Side-chain swaps in an antibody Fv against Immunity protein 51

The starting design is an antibody Fv modelled with loops from both its heavy and light chains resting against Immunity protein 51, a bacterial protein.

Target sequence: MDYKNINKRIAPFTLLVFDEDPQKVRGSLIYYPDGEYRQEVFDTREDEGVEGNGYDWASLALVFLEEKMPELSDAIDFDPEGSMFCAYSSNVDALARFALGLKEFCDDIDTMKDLFSRAELD

Starting design: VH: QVQLVQSGAEVKKPGASVKVSCKASGYDFTYVSINWMRQAPGQGLEWMGWIETVNGKTTYADKFQGRVTFTLDTSISTAYMELSRLRSDDTAVYYCARTPKVWPEYRSALDIWGQGTLVTVSS VL: DVVMTQSPLSLPVTLGQPASISCRSSQSLLRRGIKERLHWYLQKPGQSPQLLIYLVSNRASGVPDRFSGSGSGTDFTLKISRVEAEDVGVYYCMQKLHVPYTFGQGTKLEIK

The predicted pose of the binder on its target:
Amino acid sequence: MDYKNINKRIAPFTLLVFDEDPQKVRGSLIYYPDGEYRQEVFDTREDEGVEGNGYDWASLALVFLEEKMPELSDAIDFDPEGSMFCAYSSNVDALARFALGLKEFCDDIDTMKDLFSRAELD
Amino acid sequence: QVQLVQSGAEVKKPGASVKVSCKASGYDFTYVSINWMRQAPGQGLEWMGWIETVNGKTTYADKFQGRVTFTLDTSISTAYMELSRLRSDDTAVYYCARTPKVWPEYRSALDIWGQGTLVTVSS
Amino acid sequence: DVVMTQSPLSLPVTLGQPASISCRSSQSLLRRGIKERLHWYLQKPGQSPQLLIYLVSNRASGVPDRFSGSGSGTDFTLKISRVEAEDVGVYYCMQKLHVPYTFGQGTKLEIK
């Protein structure tokens, strides 16, 4: 799979592939929230303490995974920080499919708001 | 190979400031956070906060907010911690340690620690 | 702040015998979709802390398999199946989910 081409399609997300050891290929999908990209989605729940940080992005991504791409649930682990959304997988093809799906989902603000209304907050 | 090397011990008077450096070598400085901890003599470890190397964003423990500042010089792969308005109970060994941000292994952990910097605050 | 409580605080052990250290968190470290961020560090005499166990149960590189970690939620345990002389030092658990991140008080392991 051509991961450089995928990165062009999934901005502002970045897919990183660690393949120096062919027996231990891993991927990470990362995004550092800037307070602007799709911030209006998180603002719908501002009264609940939602800031649009890495944890909030992970909560949104989890509900997307469960509702729209449940076949990938066993392959995707989230590990956000307040400053960074992150998803890991040892199945890089699954992570790439997840990244493309997530980006397409984030292109539809109304659908994002709908799914985020059902997200479970920490 | 992969290491964090800290600046040497400091002796300060109450009311002064101290700036401790933490130089990284042997790995890419871009996708980590540098955490700062301290350990008073005979005491446990206390987390002071961290700085993201990719963007310089900081998080400070509330206890140190307003007295501590973390900075970077990415051209020399170095993080700095400056603690102001020093008191005698700031006497401690100060450690830097990294958290890998994008590697699947060691997620959130402090996997590499500096050697520590003793800061003594006495009148 | 999340308080991490270790037990015991002092642990004298005979060489070759097992040791067990408890770490209890004042708040749950479970968060949906995220592995529990409970880590163990060993600080040998005169040294910096070193990572021993990450994410509850994973040994860091170079850590012998006589060390194991377990637990969930609020209760976590570090076990040493057979204590050796180089295991002397202070063991700290650390949670890295709730800011400010916090360590346990430390457990000093000594050979008696």
């Amino acid at each position: 799979m051509d991961y450089k081409n995928i990165n062009k399609r999934i901005a502002p997300f970045t897919l990183l592939v660690f393949d120096e050891d062919p027996q231990k290929v891993r991927g990470s999908l990362i995004y550092y929230p800037d307070g602007e990209y799709r911030q209006e989605v998180f603002d719908t729940r501002e009264d609940e303490g939602v800031e649009g940080n890495g944890y909030d992005w992970a909560s949104l991504a989890l509900v997307f995974l469960e509702e729209k791409m449940p076949e990938l649930s066993d392959a995707i682990d989230f590990d956000p920080e307040g400053s960074m959304f992150c998803a890991y997988s040892s199945n890089v093809d699954a992570l790439a499919r997840f990244a493309l799906g997530l980006k397409e989902f984030c292109d539809d603000i109304d659908t994002m708001k709908d799914l985020f209304s059902r997200a479970e907050l920490d | 190979q992969v290491q964090l090397v800290q600046s040497g011990a400091e002796v300060k008077k109450p009311g002064a400031s101290v700036k401790v450096s933490c130089k990284a070598s042997g790995y890419d400085f871009t996708y980590v956070s540098i955490n700062w901890m301290r350990q008073a003599p005979g005491q446990g470890l206390e987390w002071m906060g961290w700085i993201e190397t990719v963007n310089g964003k900081t998080t400070y423990a509330d206890k140190f907010q307003g007295r501590v500042t973390f900075t970077l010089d990415t051209s020399i792969s170095t993080a700095y911690m400056e603690l102001s308005r020093l008191r005698s109970d700031d006497t401690a060994v100060y450690y830097c340690a990294r958290t890998p941000k994008v590697w699947p292994e060691y997620r959130s952990a402090l996997d590499i620690w500096g050697q520590g910097t003793l800061v003594t605050v006495s009148s | 702040d999340v308080v991490m409580t270790q037990s015991p605080l002092s642990l004298p052990v005979t060489l070759g015998q097992p040791a067990s250290i408890s770490c209890r968190s004042s708040q749950s470290l479970l968060r949906r979709g995220i592995k529990e961020r409970l880590h163990w560090y060993l600080q040998k005499p005169g040294q910096s802390p070193q990572l021993l166990i990450y994410l509850v149960s994973n040994r860091a590189s170079g850590v012998p398999d006589r060390f194991s970690g377990s637990g969930s939620g609020t209760d976590f345990t570090l076990k040493i199946s057979r204590v050796e002389a180089e295991d002397v030092g202070v063991y700290y658990c650390m949670q890295k989910l709730h800011v400010p991140y916090t360590f346990g008080q430390g457990t000093k392991l000594e050979i008696k």

Numbering runs sequentially along each chain, not by an antibody scheme, and binder residues are marked heavy or light. Every structure and change in binding described here comes from a computational model, and none is measured.

CDR-H3 lies across the target's strands. Heavy V102 sits against target L16, F18 and I30, heavy W103 and P104 also touch F18, and heavy E105 forms salt bridges with target K24 and R26. Heavy K101 meets target M84, while heavy R107 rests on target D79 and Y88. From CDR-H2, heavy E52 hydrogen-bonds to target S83 and heavy V54 leans on target Y32. In CDR-L1, light R31 pairs with target D122, light R32 with target E66 and E120, and light R37 with target D79. Each variant is made from the best design so far, initially this one.

Is the heavy V102->Y/E105->Q variant worse at binding than the starting design?

Prediction: No, they are comparable, and the starting design stays. Heavy Y102 keeps target F18 but gives up the valine's contacts with target L16 and I30 and its backbone hydrogen bond to target S28. Neutral heavy Q105 loses the salt bridges to target K24 and R26. The contacts do not explain why these losses leave the outcome level.

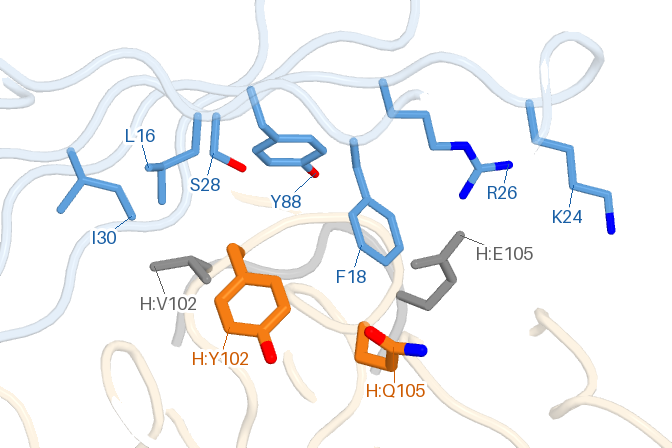
Heavy V102->Y/E105->Q, with old side chains in gray, new ones in orange, and target residues including L16, F18, K24 and R26 in blue. Each close-up shows one of several predicted models, with close polar atoms joined by dashes; only those that persist from model to model count as bonds in the text.

Is it correct to say that heavy E52->D/W103->I outperforms the starting design?

Prediction: Correct, it does, and both swaps are carried forward. The shorter heavy D52 keeps the hydrogen bond to target S83, adds one to target Y32, and nestles against both. Heavy I103 touches target F18 as the tryptophan did, and heavy K57, K101 and V102 gain contacts around target G82, S83 and M84. A shorter acid may fit these loops more closely, but neither swap can be credited alone.

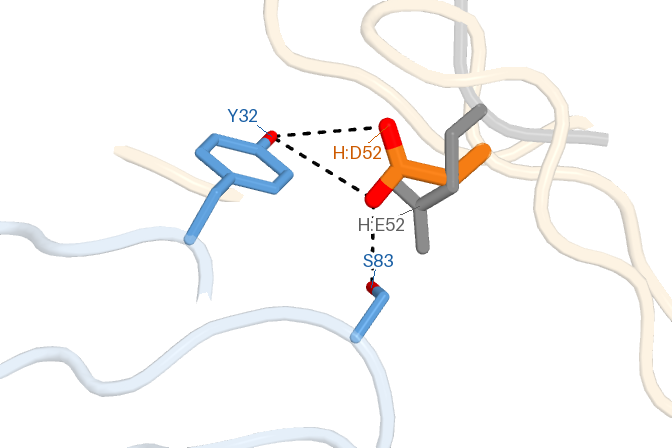
Heavy E52->D beside target Y32 and S83.

What is heavy S108->V likely to do to binding?

Prediction: Likely diminish it, so serine stays. Either side chain at this CDR-H3 position only grazes target D79 and E81, and the contacts offer no clear explanation. A branched, nonpolar group may be less comfortable than a small hydroxyl beside these acids.

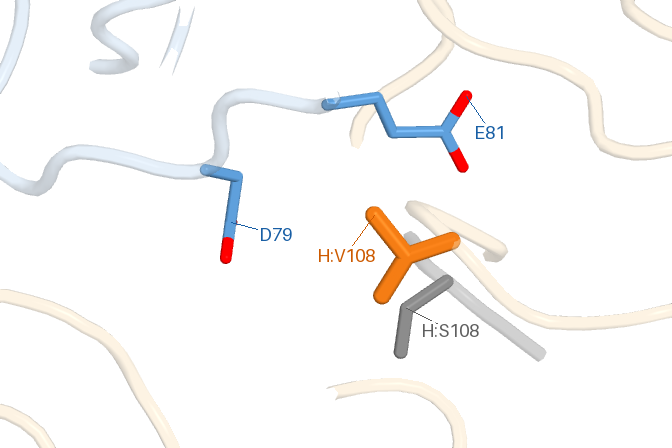
Heavy S108->V near target D79 and E81.

Does the heavy V54->L/light R31->S variant bind less or more avidly than the best design so far?

Prediction: Less avidly, and it is set aside. Heavy L54 still touches target Y32. Light R31 lies against target Y55 and D122, whereas the short serine offers only a hydrogen bond to D122. Elsewhere, heavy I103 comes off target F18 and heavy Y31 off target Y32. Either swap could be responsible.

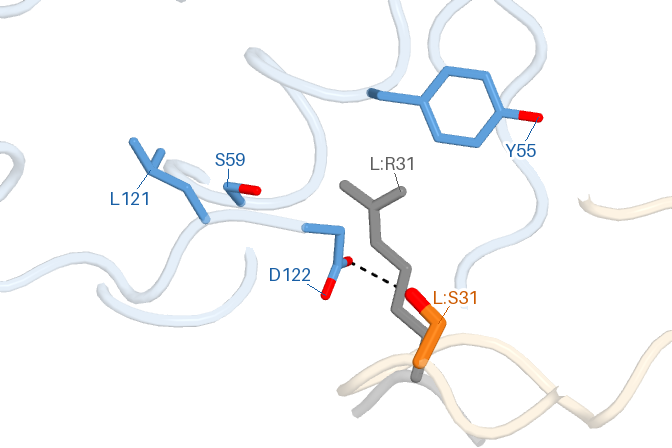
Light R31->S with target Y55, S59, L121 and D122.

True or false: heavy P104->S/light G33->Y would boost affinity for the target?

Prediction: False; modelled affinity goes down, and the pair is not adopted. Heavy P104 touches target F18, R26 and Y88, of which serine retains only Y88. Light Y33 reaches target L62 and D122 but loses the glycine's backbone-to-backbone hydrogen bond with target F78. Both sites give something up, so this variant alone cannot separate their effects.

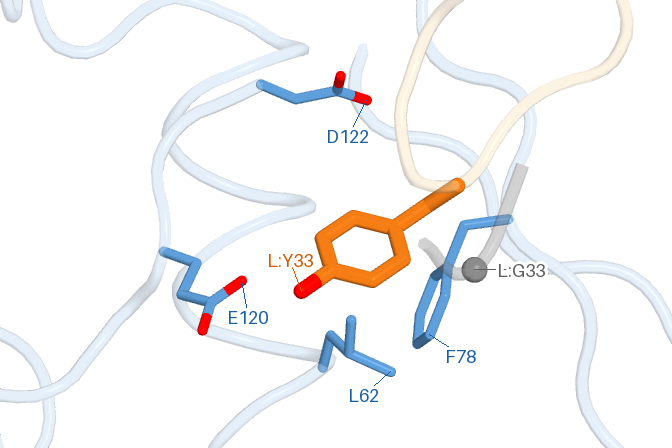
Light G33->Y with target L62, F78, E120 and D122.

Is heavy V54->L on its own worse at binding than the best design so far?

Prediction: Yes, worse, so valine remains. Both side chains rest on target Y32, and the contacts do not reveal the cause; perhaps the longer leucine fits less neatly against the ring. This swap could therefore account for the earlier decline alongside light R31->S, leaving that serine's own effect unknown.

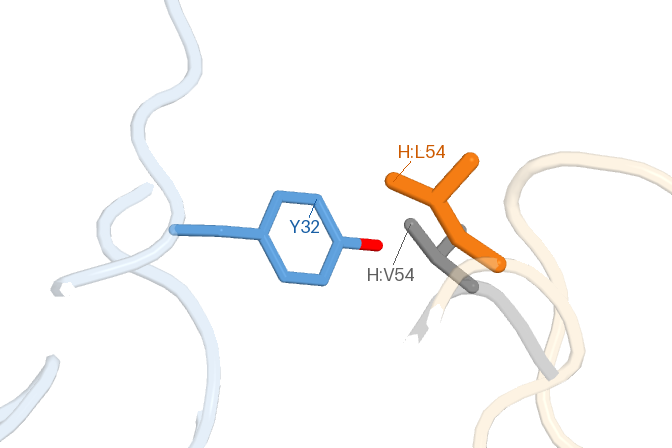
Heavy V54->L beside target Y32.

Is it correct to say that heavy K101->Y/light R37->F outperforms the best design so far?

Prediction: Incorrect; it underperforms by a wide margin and is dropped. Before the swaps, heavy K101 forms a salt bridge with target E81, hydrogen-bonds to target S83 and touches target M84. Light R37 pairs with target D79 and hydrogen-bonds to target Y55 and the backbone of target P80. The variant cannot be placed reliably, so its contacts are unknown. Removing positive charges that face an acidic loop is a plausible cause, though neither swap is isolated.

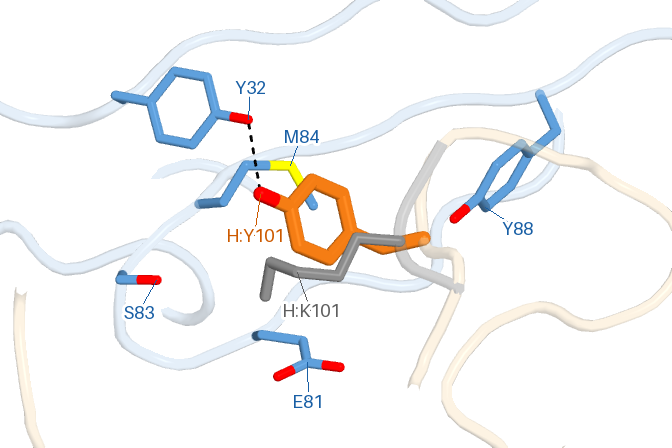
Heavy K101->Y with target Y32, E81, S83, M84 and Y88.

What is heavy P104->S alone likely to do to binding?

Prediction: Likely enhance it, and the swap is kept. Serine gives up the proline's contacts with target F18, R26 and Y88 and makes no lasting ones itself. Meanwhile, heavy R107 gains a hydrogen bond to target S28, and heavy Y31 trades target Y32 for L16. Releasing proline's backbone constraint may let CDR-H3 settle differently. The result also points to light G33->Y as the harmful half of the earlier pair.

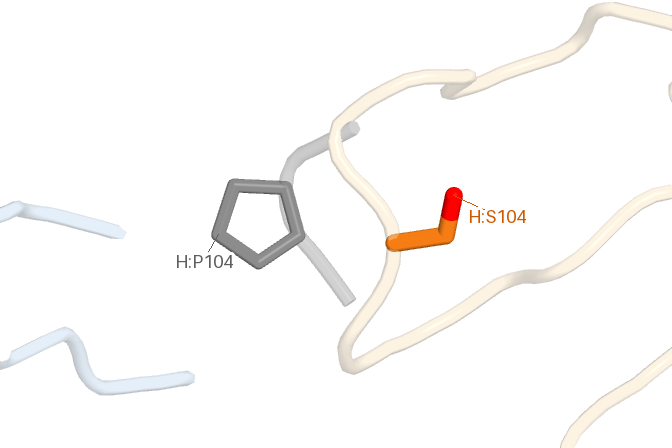
Heavy P104->S, with the old binder laid onto the new pose and no target residue close enough to draw.

Does the heavy P100->S variant bind less or more avidly than the best design so far?

Prediction: More avidly, and this swap is carried forward too. Neither residue holds a stable contact with the target, so the effect is presumably indirect, perhaps through loop shape. Heavy R107 gains a salt bridge with target D77, light K35 comes against that same aspartate, and heavy Y31 regains target Y32. In exchange, heavy D52 and N55 no longer rest on target Y32, and heavy K101 loses its hydrogen bond to target S83.

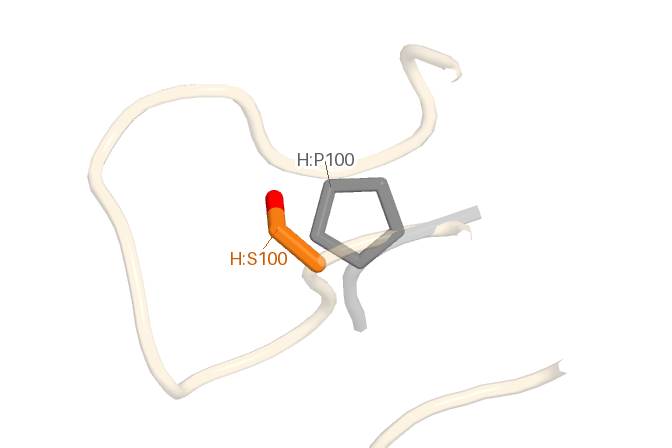
Heavy P100->S, with no target residue near enough to be shown.

True or false: heavy R107->K would raise affinity for the target?

Prediction: False; computed affinity falls, and arginine is retained. Lysine still lies against target D79 and Y88, but the salt bridges to target D77 and D79 disappear, as does the contact between light K35 and target D77. Positive charge alone seems insufficient here. Arginine's longer reach and broad guanidinium group may be what lets it span both acids.

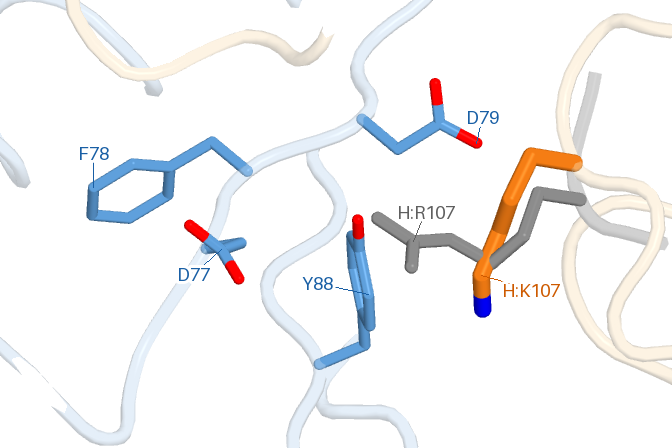
Heavy R107->K with target D77, F78, D79 and Y88.

Is the heavy R107->Y variant worse at binding than the best design so far?

Prediction: Yes, worse, and arginine again stays. Like lysine, tyrosine preserves the packing against target D79 and Y88 without bridging to target D77 or D79. Together these variants suggest that filling the space does not replace the ion pairs.

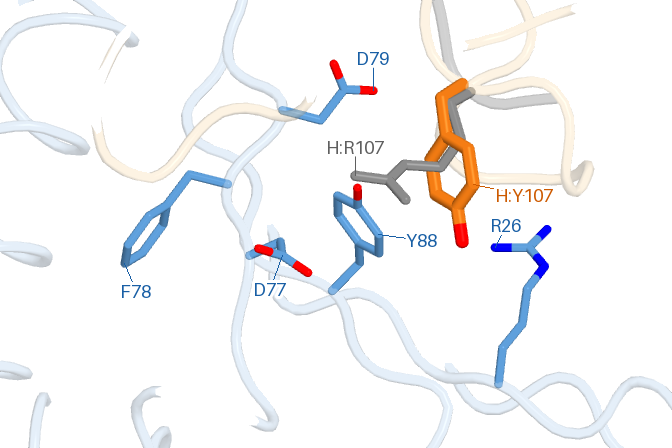
Heavy R107->Y with target R26, D77, F78, D79 and Y88.

Is it correct to say that heavy D52->L outperforms the best design so far?

Prediction: Incorrect; it underperforms and is not kept. Aspartate sits against target S83 and hydrogen-bonds to it, while leucine, with no polar group, leans on target Y32 instead. Heavy W50 also loses target S83, and heavy Y31 loses target Y32. A new salt bridge from heavy K101 to target D79 apparently does not compensate.

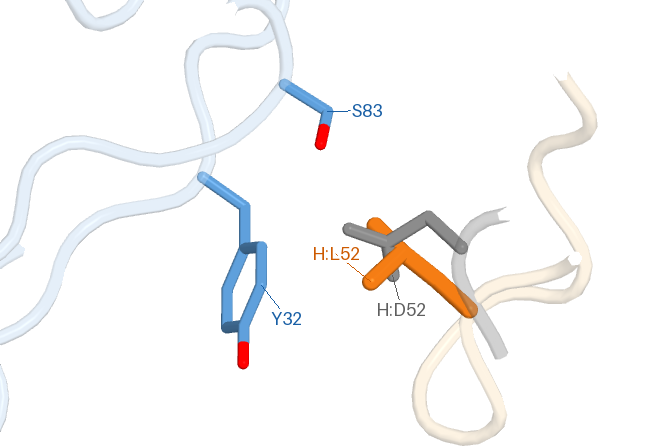
Heavy D52->L beside target Y32 and S83.

What is light R31->E/R32->S likely to do to binding?

Prediction: Likely diminish it greatly, so both arginines stay. Light R31 pairs with target D122 and lies along target Y55, while light R32 pairs with target E66 and E120 and touches target L62. No dependable bound arrangement emerges for the variant. Reversing one charge and deleting its neighbor probably turns attraction to this acidic patch into repulsion, although each swap's share is unknown.

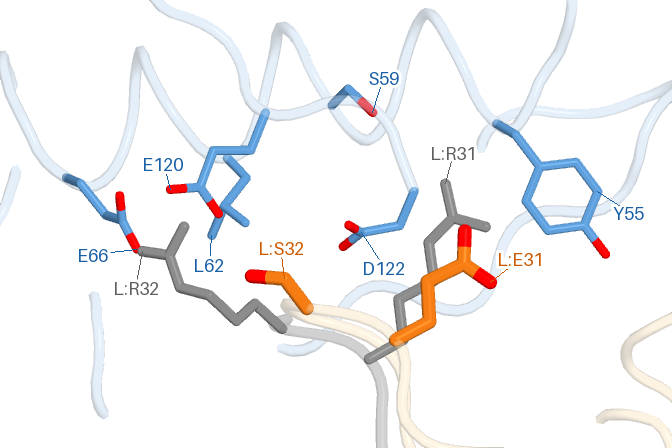
Light R31->E/R32->S with target Y55, S59, L62, E66, E120 and D122.

Does the light R31->I variant bind less or more avidly than the best design so far?

Prediction: Less avidly, and it is discarded. Isoleucine still touches target D122 but cannot form the salt bridge, and it no longer reaches target Y55. Across the interface, heavy D52 loses its hydrogen bond to target S83, while heavy K101 gains bonds to the backbone of target D79 and P80. Arginine seems to suit this site by offering both length and positive charge.

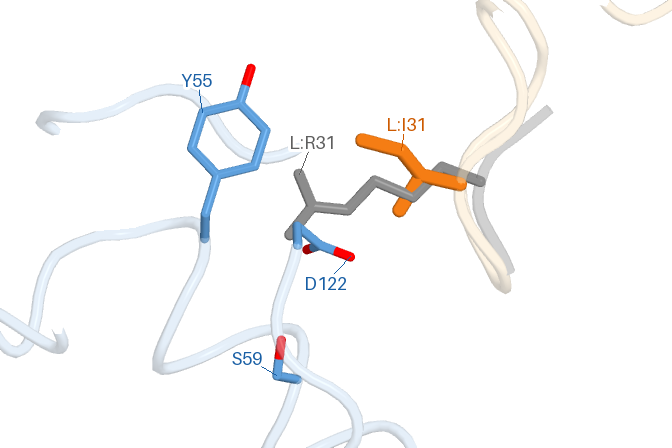
Light R31->I with target Y55, S59 and D122.

True or false: heavy K57->D/light G33->Y would boost affinity for the target?

Prediction: False; expected affinity drops, and neither swap is taken. Heavy K57 rests on target S83, which aspartate only brushes. Light Y33 again trades the backbone bond with target F78 for contacts with target L62 and D122, this time including a backbone hydrogen bond to D122. Heavy D52 shifts its hydrogen bond from target S83 to Y32. This fits a preference for light G33, though the charge reversal may also contribute.

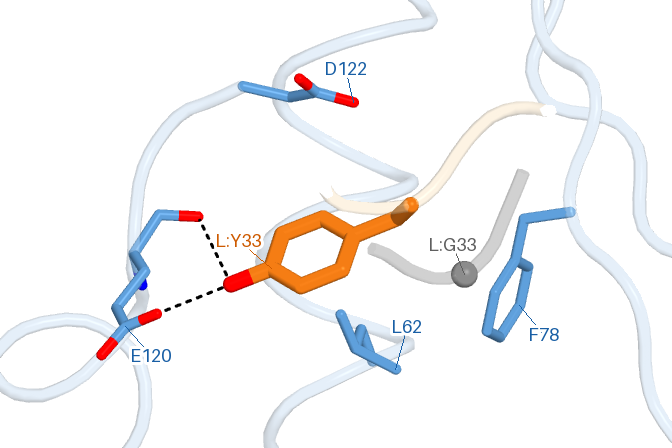
Light G33->Y among target L62, F78, E120 and D122.

Is the heavy Y31->W/light R37->Y variant worse at binding than the best design so far?

Prediction: Yes, far worse, and the design is unchanged. Heavy Y31, in CDR-H1, covers target L16, I30 and Y32, while light R37 ties together target Y55, D79 and P80. The variant's placement is too uncertain to read contacts from. Both variants that put an aromatic ring in place of light R37 fare very badly, which suggests that the arginine matters, but each includes another swap.

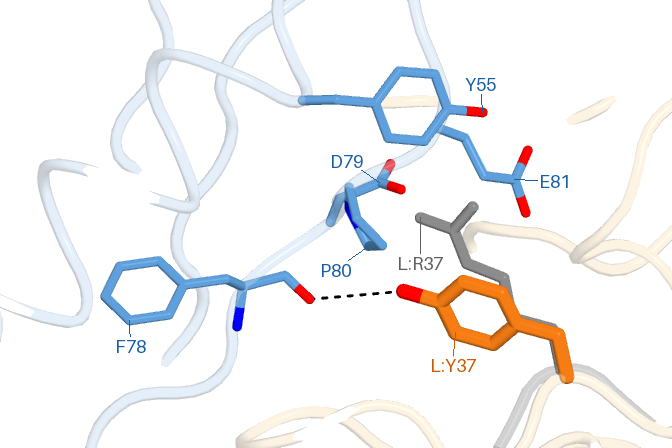
Light R37->Y with target Y55, F78, D79, P80 and E81.

Is it correct to say that heavy D52->I outperforms the best design so far?

Prediction: Incorrect; it falls far short, and aspartate stays. Isoleucine loses the hydrogen bond to target S83 and only skims that residue and target Y32. As with leucine, heavy Y31, W50 and V102 lose contacts with target Y32, S83 and S28, respectively. Branching close to the backbone may deny isoleucine even the packing that leucine manages, which could explain the larger drop.

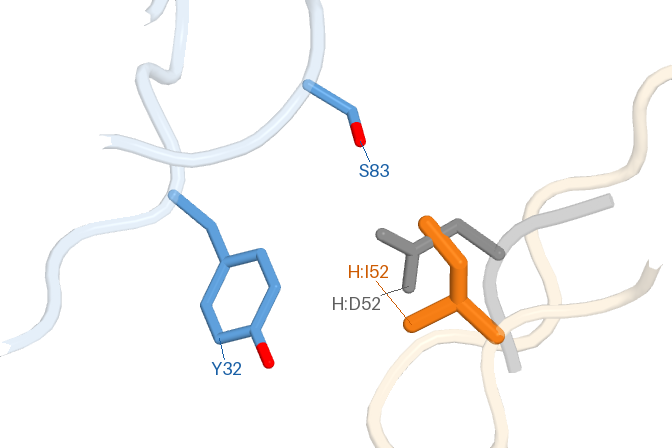
Heavy D52->I beside target Y32 and S83.

The best design overall carries heavy E52->D/P100->S/W103->I/P104->S with an unchanged light chain. It is predicted to bind far better than the starting design, and its interface is modelled with confidence.

Final design: VH: QVQLVQSGAEVKKPGASVKVSCKASGYDFTYVSINWMRQAPGQGLEWMGWIDTVNGKTTYADKFQGRVTFTLDTSISTAYMELSRLRSDDTAVYYCARTSKVISEYRSALDIWGQGTLVTVSS VL: DVVMTQSPLSLPVTLGQPASISCRSSQSLLRRGIKERLHWYLQKPGQSPQLLIYLVSNRASGVPDRFSGSGSGTDFTLKISRVEAEDVGVYYCMQKLHVPYTFGQGTKLEIK

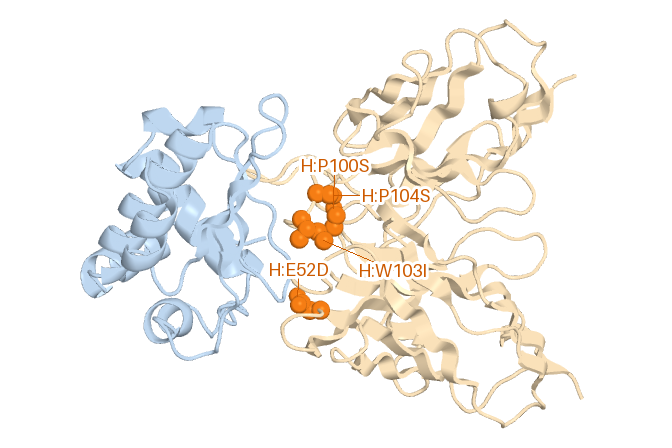
The whole final complex, with the target in pale blue, the binder in pale orange, and side chains that differ from the start as orange spheres.

The predictions favor a binder that meets this target's acidic residues with arginines: heavy R107 at target D77 and D79, light R31 at target D122, light R32 at target E66 and E120, and light R37 at target D79. Single swaps support the first two, and even lysine falls short at heavy 107. The evidence for light R32 and R37, and for heavy K101 beside target E81 and M84, comes only from paired swaps.

Around target Y32 and S83, the predictions favor a short hydrogen-bonding acid at heavy 52 and a compact valine at heavy 54. Heavy Y31 and V102 cover the nonpolar patch around target L16, and glycine at light 33 appears to permit the backbone bond to target F78. Within CDR-H3, serine is preferred to proline at heavy 100 and 104, although neither serine holds the target directly. The changes to avoid, on these predictions, are replacing the interface arginines, putting leucine or isoleucine at heavy 52, and adding bulk at heavy 54, heavy 108 or light 33.